A tyrosine stands next to last in the chain of our target, a DUF2442 domain-containing protein from Lachnospiraceae. Every structure and binding outcome here comes from computation; nothing has been measured at the bench.

Target: MFHTIKSIKPLNDYILLATFTDNTVKIYDVKPLFTTIDAFKSLQHTPGLFEQVKVDVGGYGISWNDYLDLSCDDIREKVIIQDKEKIFKYA

Starting binder: MSEEEKEFVAQRVAKLVEMIRKAPPEAAAEIGPELEKDAKLLLKEGPDGSVEATNTYPSGMKLVVFFSPEAIEEIKREGRRQLLSQ

This is the structural model for those sequences.
Amino acid sequence: MFHTIKSIKPLNDYILLATFTDNTVKIYDVKPLFTTIDAFKSLQHTPGLFEQVKVDVGGYGISWNDYLDLSCDDIREKVIIQDKEKIFKYA
Amino acid sequence: MSEEEKEFVAQRVAKLVEMIRKAPPEAAAEIGPELEKDAKLLLKEGPDGSVEATNTYPSGMKLVVFFSPEAIEEIKREGRRQLLSQ
Repeated sequence: MFHTIKSIKPLNDYILLATFTDNTVKIYDVKPLFTTIDAFKSLQHTPGLFEQVKVDVGGYGISWNDYLDLSCDDIREKVIIQDKEKIFKYA
Repeated sequence: MSEEEKEFVAQRVAKLVEMIRKAPPEAAAEIGPELEKDAKLLLKEGPDGSVEATNTYPSGMKLVVFFSPEAIEEIKREGRRQLLSQ
């Protein structure tokens, strides 16, 4: 069973509030990505970029721009180590 | 985790909930009143040292926070530092 992202809200301190179609609310801290994925450092260095996040069509992910995104699965915090493989793909 | 360390994590969750309550975006307007109620906190430790914290509210709403292993170590360090400064 899958659940897609219904809404995404940028909060202070690089925190995201994600609401899913099953009414789960997820708080996601983006800051750990700054040290593991170089591309995500642009959220720190480009004023206003973090606040530009939008839910992708279909709710399968969120994007800040054409080059920075997270999938629905990334945000739901999987136990499986897919983030390391994604890091290699984007680095 | 020790009971002391679990308490540090619980305090961080409470701070995050307070942050949401103070910045009422459109999503917060929908969930804000529920966040004022008592929640039951469950911590699930991952094998890599990560922690998934879930607050379950009376309506059945679940607020889920994932803490990476690095975030957990920082929470522990911060909590211990604050205790020693008292």

Initially, the binder's third strand pairs with the target's backbone at Val25 and Ile27, while its helices cover nearby hydrophobic side chains. Each step makes substitutions in the binder, starting from the best design so far and compared against it.

## Step 1: Pro25 and Lys62

Problem: Is the target predicted to be bound less tightly after Pro25 to Asp and Lys62 to Thr?

Solution: No, about equally tightly, so neither is kept. In helix 2, Asp25 forms a salt bridge with target Lys9. In strand 3, Thr62 retains the backbone pairing with target Val25 and adds hydrogen bonds to Asn23 and Thr24. However, the binder shifts and its Met19 leaves target Ile15, perhaps offsetting these gains.

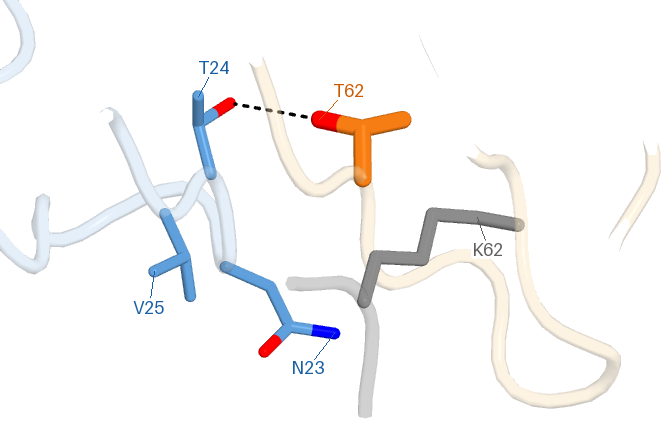
Lys62 to Thr beside target Asn23, Thr24 and Val25, with the old side chain gray, the new orange and target residues blue. Throughout, dashed lines are the polar contacts of just the one model drawn; the description keeps to bonds found in a majority of the models.

## Step 2: Phe66

Problem: What does Phe66 to Thr do to the binder's predicted affinity?

Solution: It raises it, and Thr66 is carried forward. Phe66, in strand 3, lay against target Glu77 and bonded to it through its backbone. With the binder repositioned, Thr66 hydrogen-bonds to target Lys26, touches Val79 and pairs with the backbone of Ile80. A small, polar, strand-friendly residue probably suits these charged surroundings better.

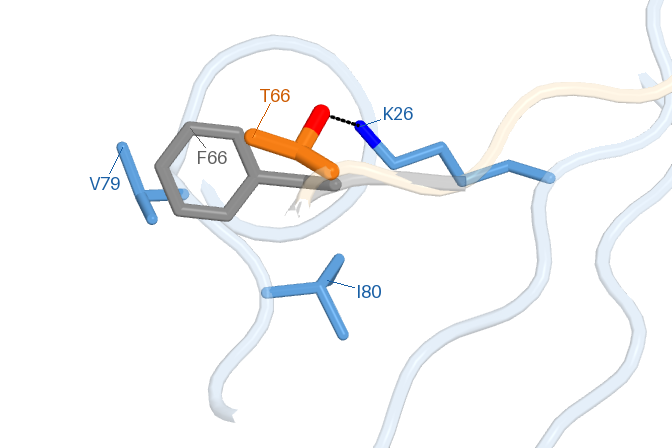
Phe66 to Thr near target Lys26, Val79 and Ile80, with the old binder overlaid on the new pose.

## Step 3: Val65

Problem: What's the verdict on Val65 to Thr?

Solution: Unfavourable, with weaker predicted binding. Val65, in strand 3, rests on target Ile27, which threonine only grazes. The shapes are similar, but a hydroxyl replacing a methyl likely makes a poor partner for isoleucine.

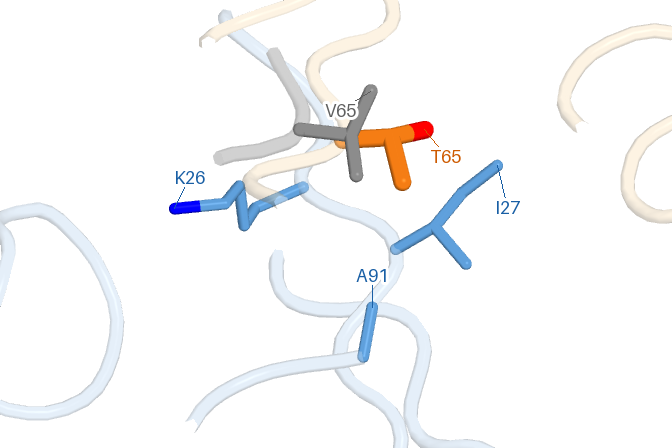
Val65 to Thr with target Lys26, Ile27 and Ala91.

## Step 4: Phe67 and Ser68

Problem: Is the target expected to be bound less tightly after Phe67 to Asn and Ser68 to Val?

Solution: Yes, less tightly. Asn67, in strand 3, loses the ring's faint contact with target Val79 and Ile80, while loop residue 68 moves from target Ile81 to Pro32. A new salt bridge from binder Arg12 to target Asp29 apparently fails to compensate.

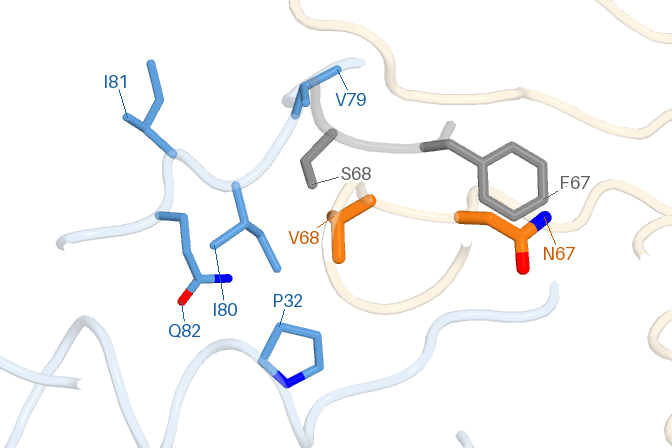
Phe67 to Asn and Ser68 to Val with target Pro32, Val79, Ile80, Ile81 and Gln82.

## Step 5: Phe67

Problem: What does Phe67 to Val do to computed affinity?

Solution: It lowers it. Like asparagine, valine makes no lasting contact with the target. Phenylalanine only brushes target Val79 and Ile80, so its ring may also matter for supporting the binder's own fold.

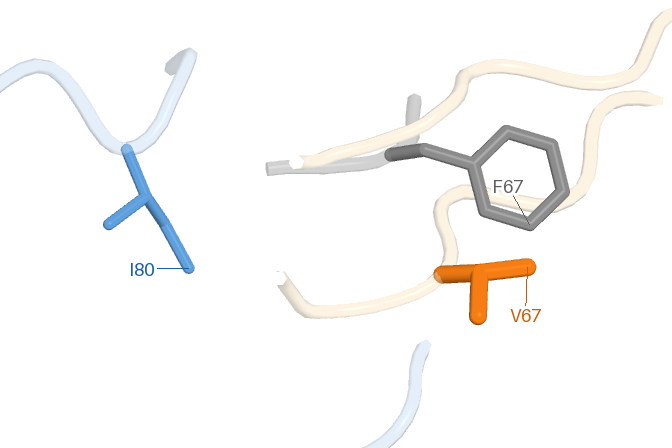
Phe67 to Val beside target Ile80.

## Step 6: Asp48

Problem: What's the verdict on Asp48 to Phe?

Solution: Very unfavourable: predicted binding is far weaker, and the variant cannot be placed reliably. Asp48 has no stable target contact, so contacts offer no explanation. Aspartate often stabilizes turns, and this loop may depend on it.

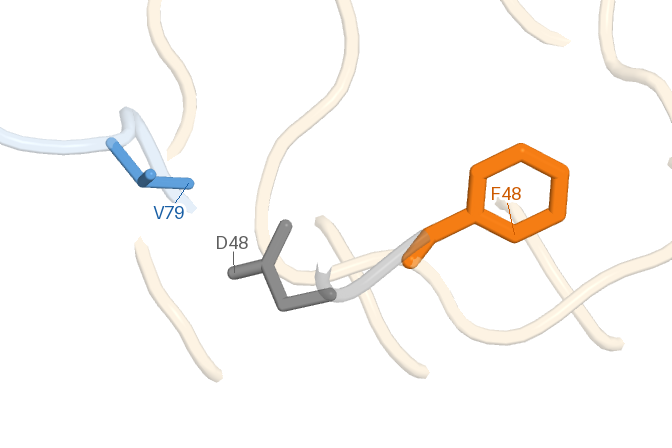
Asp48 to Phe near target Val79, with the variant overlaid on the earlier pose.

## Step 7: Leu16 and Ser50

Problem: Is the target predicted to be bound less tightly after Leu16 to Thr and Ser50 to Asp?

Solution: Yes, less tightly. In helix 1, either residue at 16 just skims target Ile27. In strand 2, Asp50 gains a salt bridge with target Lys78 where serine had no partner. Threonine's poor fit to helices might outweigh this, but the two effects cannot be separated.

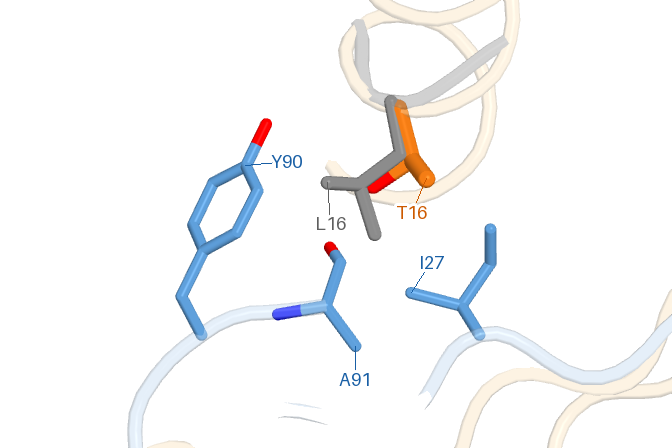
Leu16 to Thr near target Ile27, Tyr90 and Ala91, with the old binder overlaid on the new pose.

## Step 8: Arg12 and Ile31

Problem: What do Arg12 to Met and Ile31 to Ala do to modelled affinity?

Solution: Nothing meaningful; it holds steady, and neither is kept. Met12, in helix 1, reaches target Ile87, whereas arginine had no regular partner. Ala31, in helix 2, gives up a light touch on target Leu17. New backbone bonds to target Ile81 bring no clear net benefit.

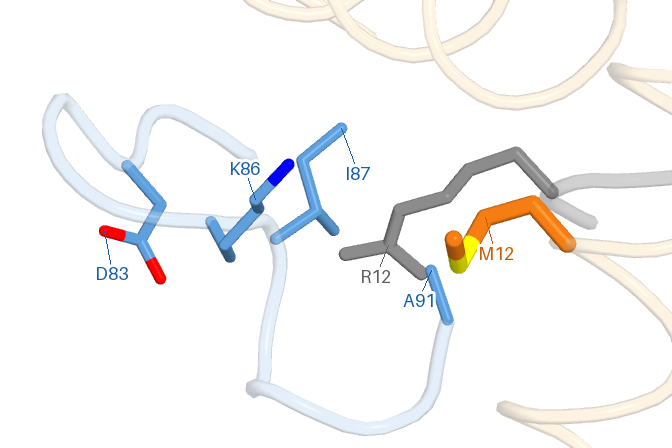
Arg12 to Met with target Asp83, Lys86, Ile87 and Ala91.

## Step 9: Leu63 and Phe67

Problem: What's the verdict on Leu63 to Lys and Phe67 to Met?

Solution: Strongly unfavourable, with far weaker predicted binding and no dependable placement. Leu63, in strand 3, covers target Val25 and Ile27, where a charge would probably be costly to bury. Losing the Phe67 ring may contribute too.

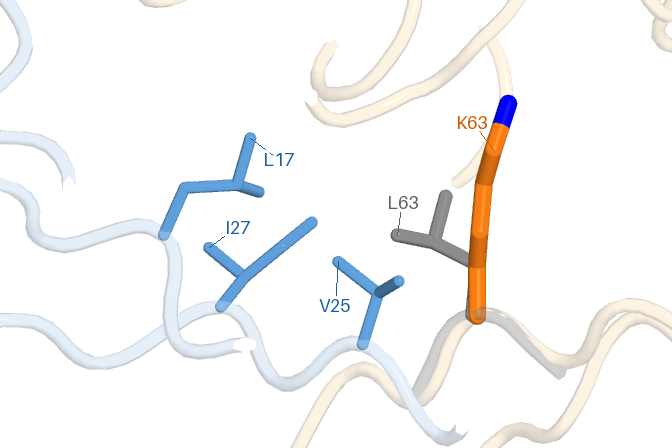
Leu63 to Lys near target Leu17, Val25 and Ile27, with the variant overlaid on the earlier pose.

## Step 10: Asp38 and Ser50

Problem: Is the target expected to be bound less tightly after Asp38 to Ser and Ser50 to Lys?

Solution: No, far more tightly, and both are carried forward. Loop residue 38 makes no lasting target contact before or after, and Lys50 merely grazes target Val79. The binder resettles, however: in helix 1, Lys6 now lies against target Phe88 and Tyr90, and Glu7 hydrogen-bonds to Tyr90. Thr66 lets go of target Lys26 and Val79. The benefit seems indirect, and neither substitution can be credited alone.

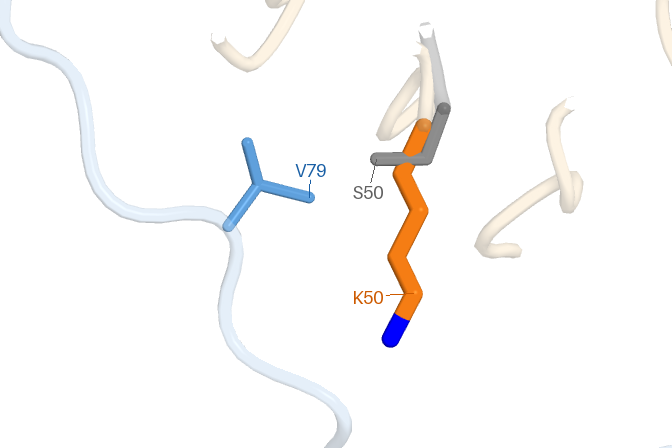
Ser50 to Lys near target Val79, with the old binder overlaid on the new pose.

## Step 11: Met19 and Glu52

Problem: What do Met19 to Tyr and Glu52 to Phe do to predicted affinity?

Solution: They lower it sharply. Residue 19, in helix 1, trades target Ile15 for Leu11 and Asn12. In strand 2, Phe52 still touches target Val79 but cannot hydrogen-bond to its backbone as glutamate did. The binder shifts, and its Lys6 and Glu7 release target Tyr90.

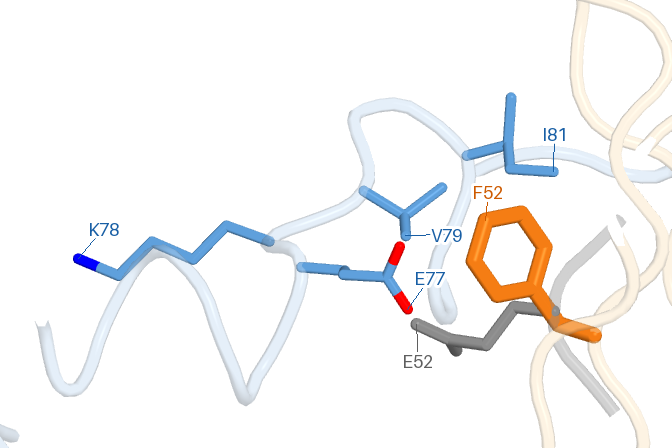
Glu52 to Phe with target Glu77, Lys78, Val79 and Ile81.

## Step 12: Ala10 and Leu42

Problem: What's the verdict on Ala10 to Leu and Leu42 to Ala?

Solution: Unfavourable, with much weaker computed binding. Ala10, in helix 1, sat against target Tyr90, and Leu42, in strand 1, against target Ile87 and Lys89. Neither replacement keeps those contacts. Leucine may crowd the tyrosine, while alanine may be too short to reach its partners.

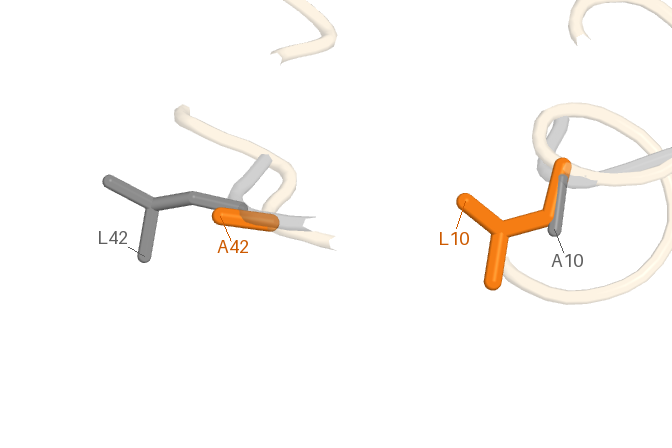
Ala10 to Leu and Leu42 to Ala, with the old binder overlaid on the new pose and no target residue close enough to draw.

## Step 13: Glu45

Problem: Is the target predicted to be bound less tightly after Glu45 to Asn?

Solution: Yes, less tightly. Glu45, in strand 1, pairs with the backbone of target Lys86 and leans on Lys86 and Phe88. Asn45 makes only glancing contacts, and helix 1 loses target Tyr90. Shorter and less suited to strands, asparagine plausibly loosens the pairing.

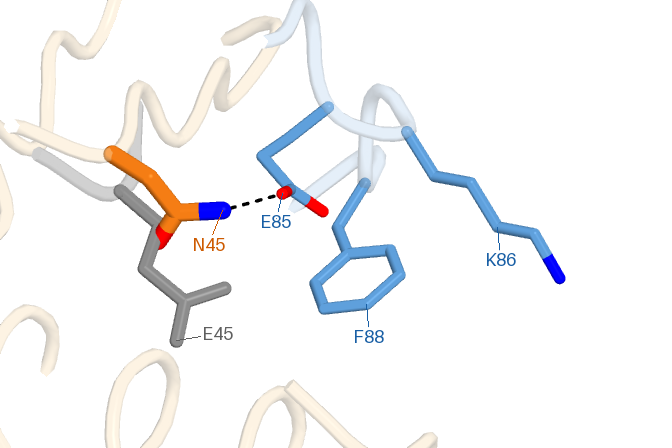
Glu45 to Asn with target Glu85, Lys86 and Phe88.

## Step 14: Val51

Problem: What does Val51 to Arg do to expected affinity?

Solution: It lowers it greatly, leaving no trustworthy model of the complex. Val51, in strand 2, hardly meets target Val79, so that contact explains little. A long, charged side chain may disrupt the binder's own packing.

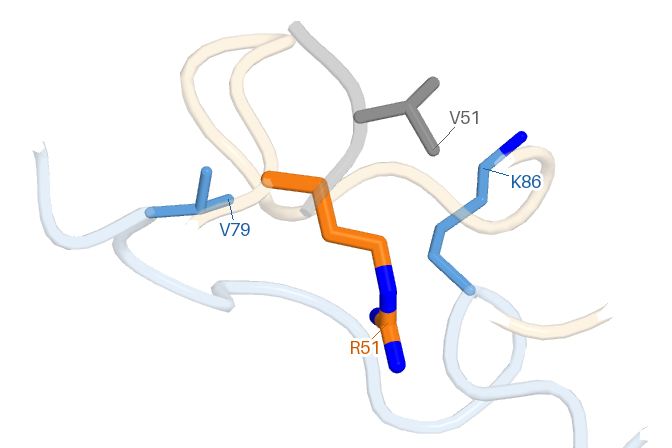
Val51 to Arg near target Val79 and Lys86, with the variant overlaid on the earlier pose.

## Step 15: Leu41

Problem: What's the verdict on Leu41 to Phe?

Solution: Unfavourable: predicted binding weakens. Both residues contact target Tyr90 from strand 1, but Phe41 loses the backbone hydrogen bond, and binder Glu7 loses its bond to the same tyrosine. The ring may be too bulky here.

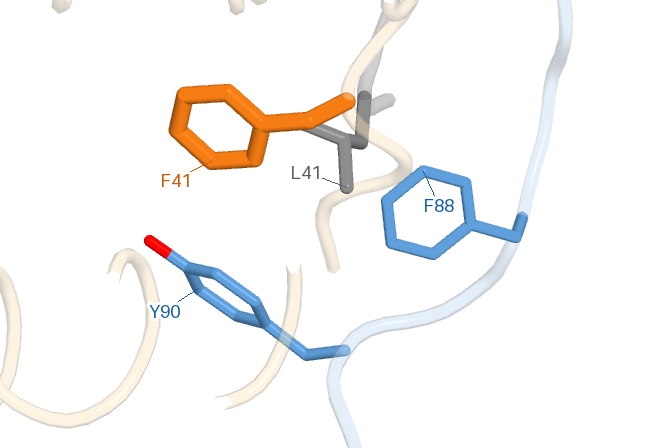
Leu41 to Phe with target Phe88 and Tyr90.

## Step 16: Lys44

Problem: Is the target expected to be bound less tightly after Lys44 to Ile?

Solution: No, about equally tightly, and Lys44 stays. Either side chain reaches from strand 1 to target Ile81 and Ile87, suggesting that lysine's hydrocarbon stem already does the job.

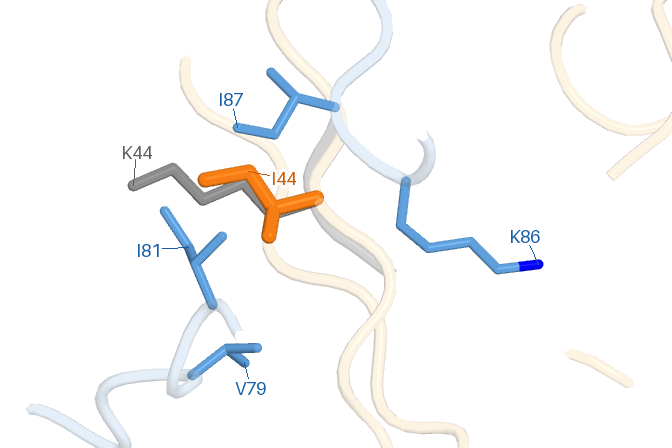
Lys44 to Ile with target Val79, Ile81, Lys86 and Ile87.

## Step 17: Leu16

Problem: What does Leu16 to Val do to modelled affinity?

Solution: It lowers it substantially. Val16 meets target Ile27 more fully than leucine did, but the binder moves, losing contacts with target Lys86, Ile87 and Tyr90. Like threonine, valine branches close to the backbone and may unsettle helix 1.

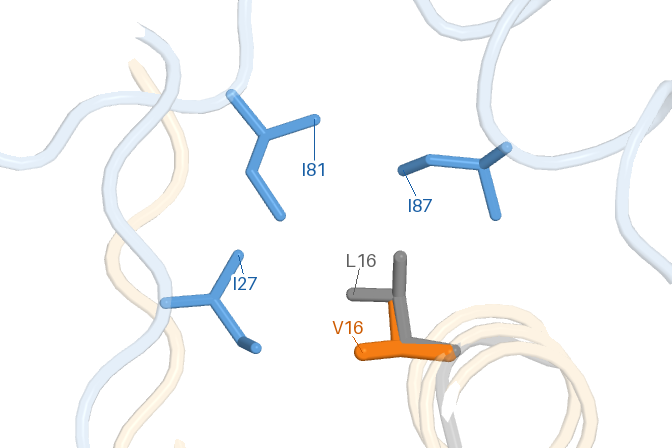
Leu16 to Val near target Ile27, Ile81 and Ile87, with the old binder overlaid on the new pose.

## Step 18: Leu43 and Glu52

Problem: What's the verdict on Leu43 to Phe and Glu52 to Val?

Solution: Very unfavourable, with far weaker predicted binding. Leu43, in strand 1, pairs with and rests on target Phe88, while Glu52 holds target Val79. Both replacements lose these contacts, and binder Lys6 and Glu7 leave the target's aromatic rings. Either substitution could be responsible.

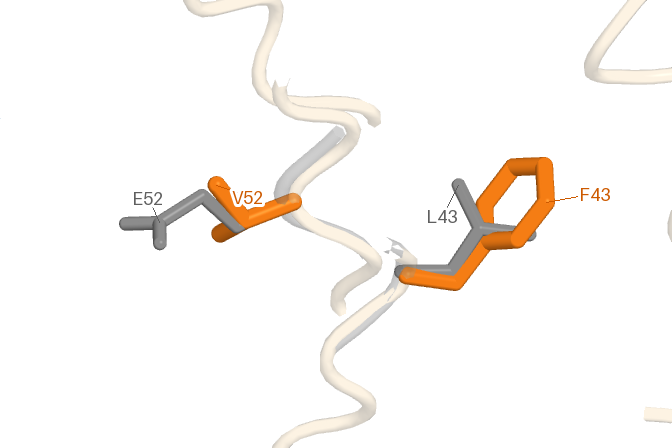
Leu43 to Phe and Glu52 to Val, with the old binder overlaid on the new pose and no target residue close enough to draw.

## What the target wants

The best design overall comes from step 10, carrying Phe66 to Thr, Asp38 to Ser and Ser50 to Lys. It is predicted to bind far better than the start, with a confidently modelled interface.

Final binder: MSEEEKEFVAQRVAKLVEMIRKAPPEAAAEIGPELEKSAKLLLKEGPDGKVEATNTYPSGMKLVVTFSPEAIEEIKREGRRQLLSQ

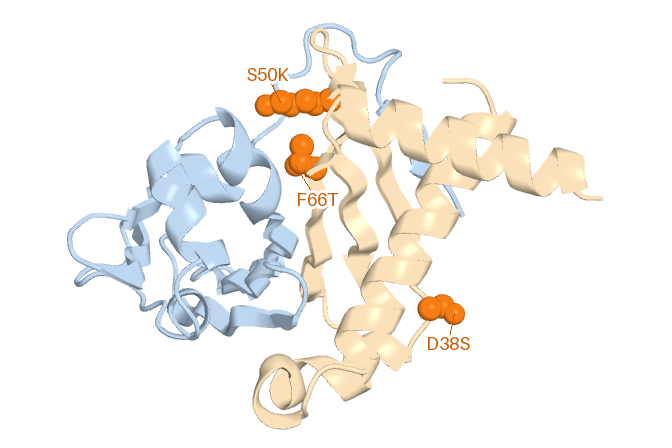
The final complex, with the target pale blue, the binder pale orange and side chains that differ from the start as orange spheres.

The predictions favor a binder that pairs with two stretches of target backbone. Along target Val25 to Ile27, strand 3 supplies hydrophobic Met61, Leu63, Val64 and Val65, helped by helical Met19, Ile20 and Ile31 on the adjoining patch. Threonine is preferred to phenylalanine at binder position 66, which ends up beside target Glu77.

Along target Lys86 to Tyr90, the models favor leucines at binder positions 41 to 43, lysine or isoleucine at 44, and glutamate at 45. Binder Lys6, Glu7 and small Ala10 close around target Tyr90, while Glu52 offers a polar group to the backbone of target Val79. Ser38 and Lys50 are favored as a pair.

The predictions argue against polar residues facing target Ile27, extra bulk around Tyr90, and valine or threonine at binder position 16. They also favor keeping binder Asp48, Val51 and Phe67, although these make little or no contact with the target.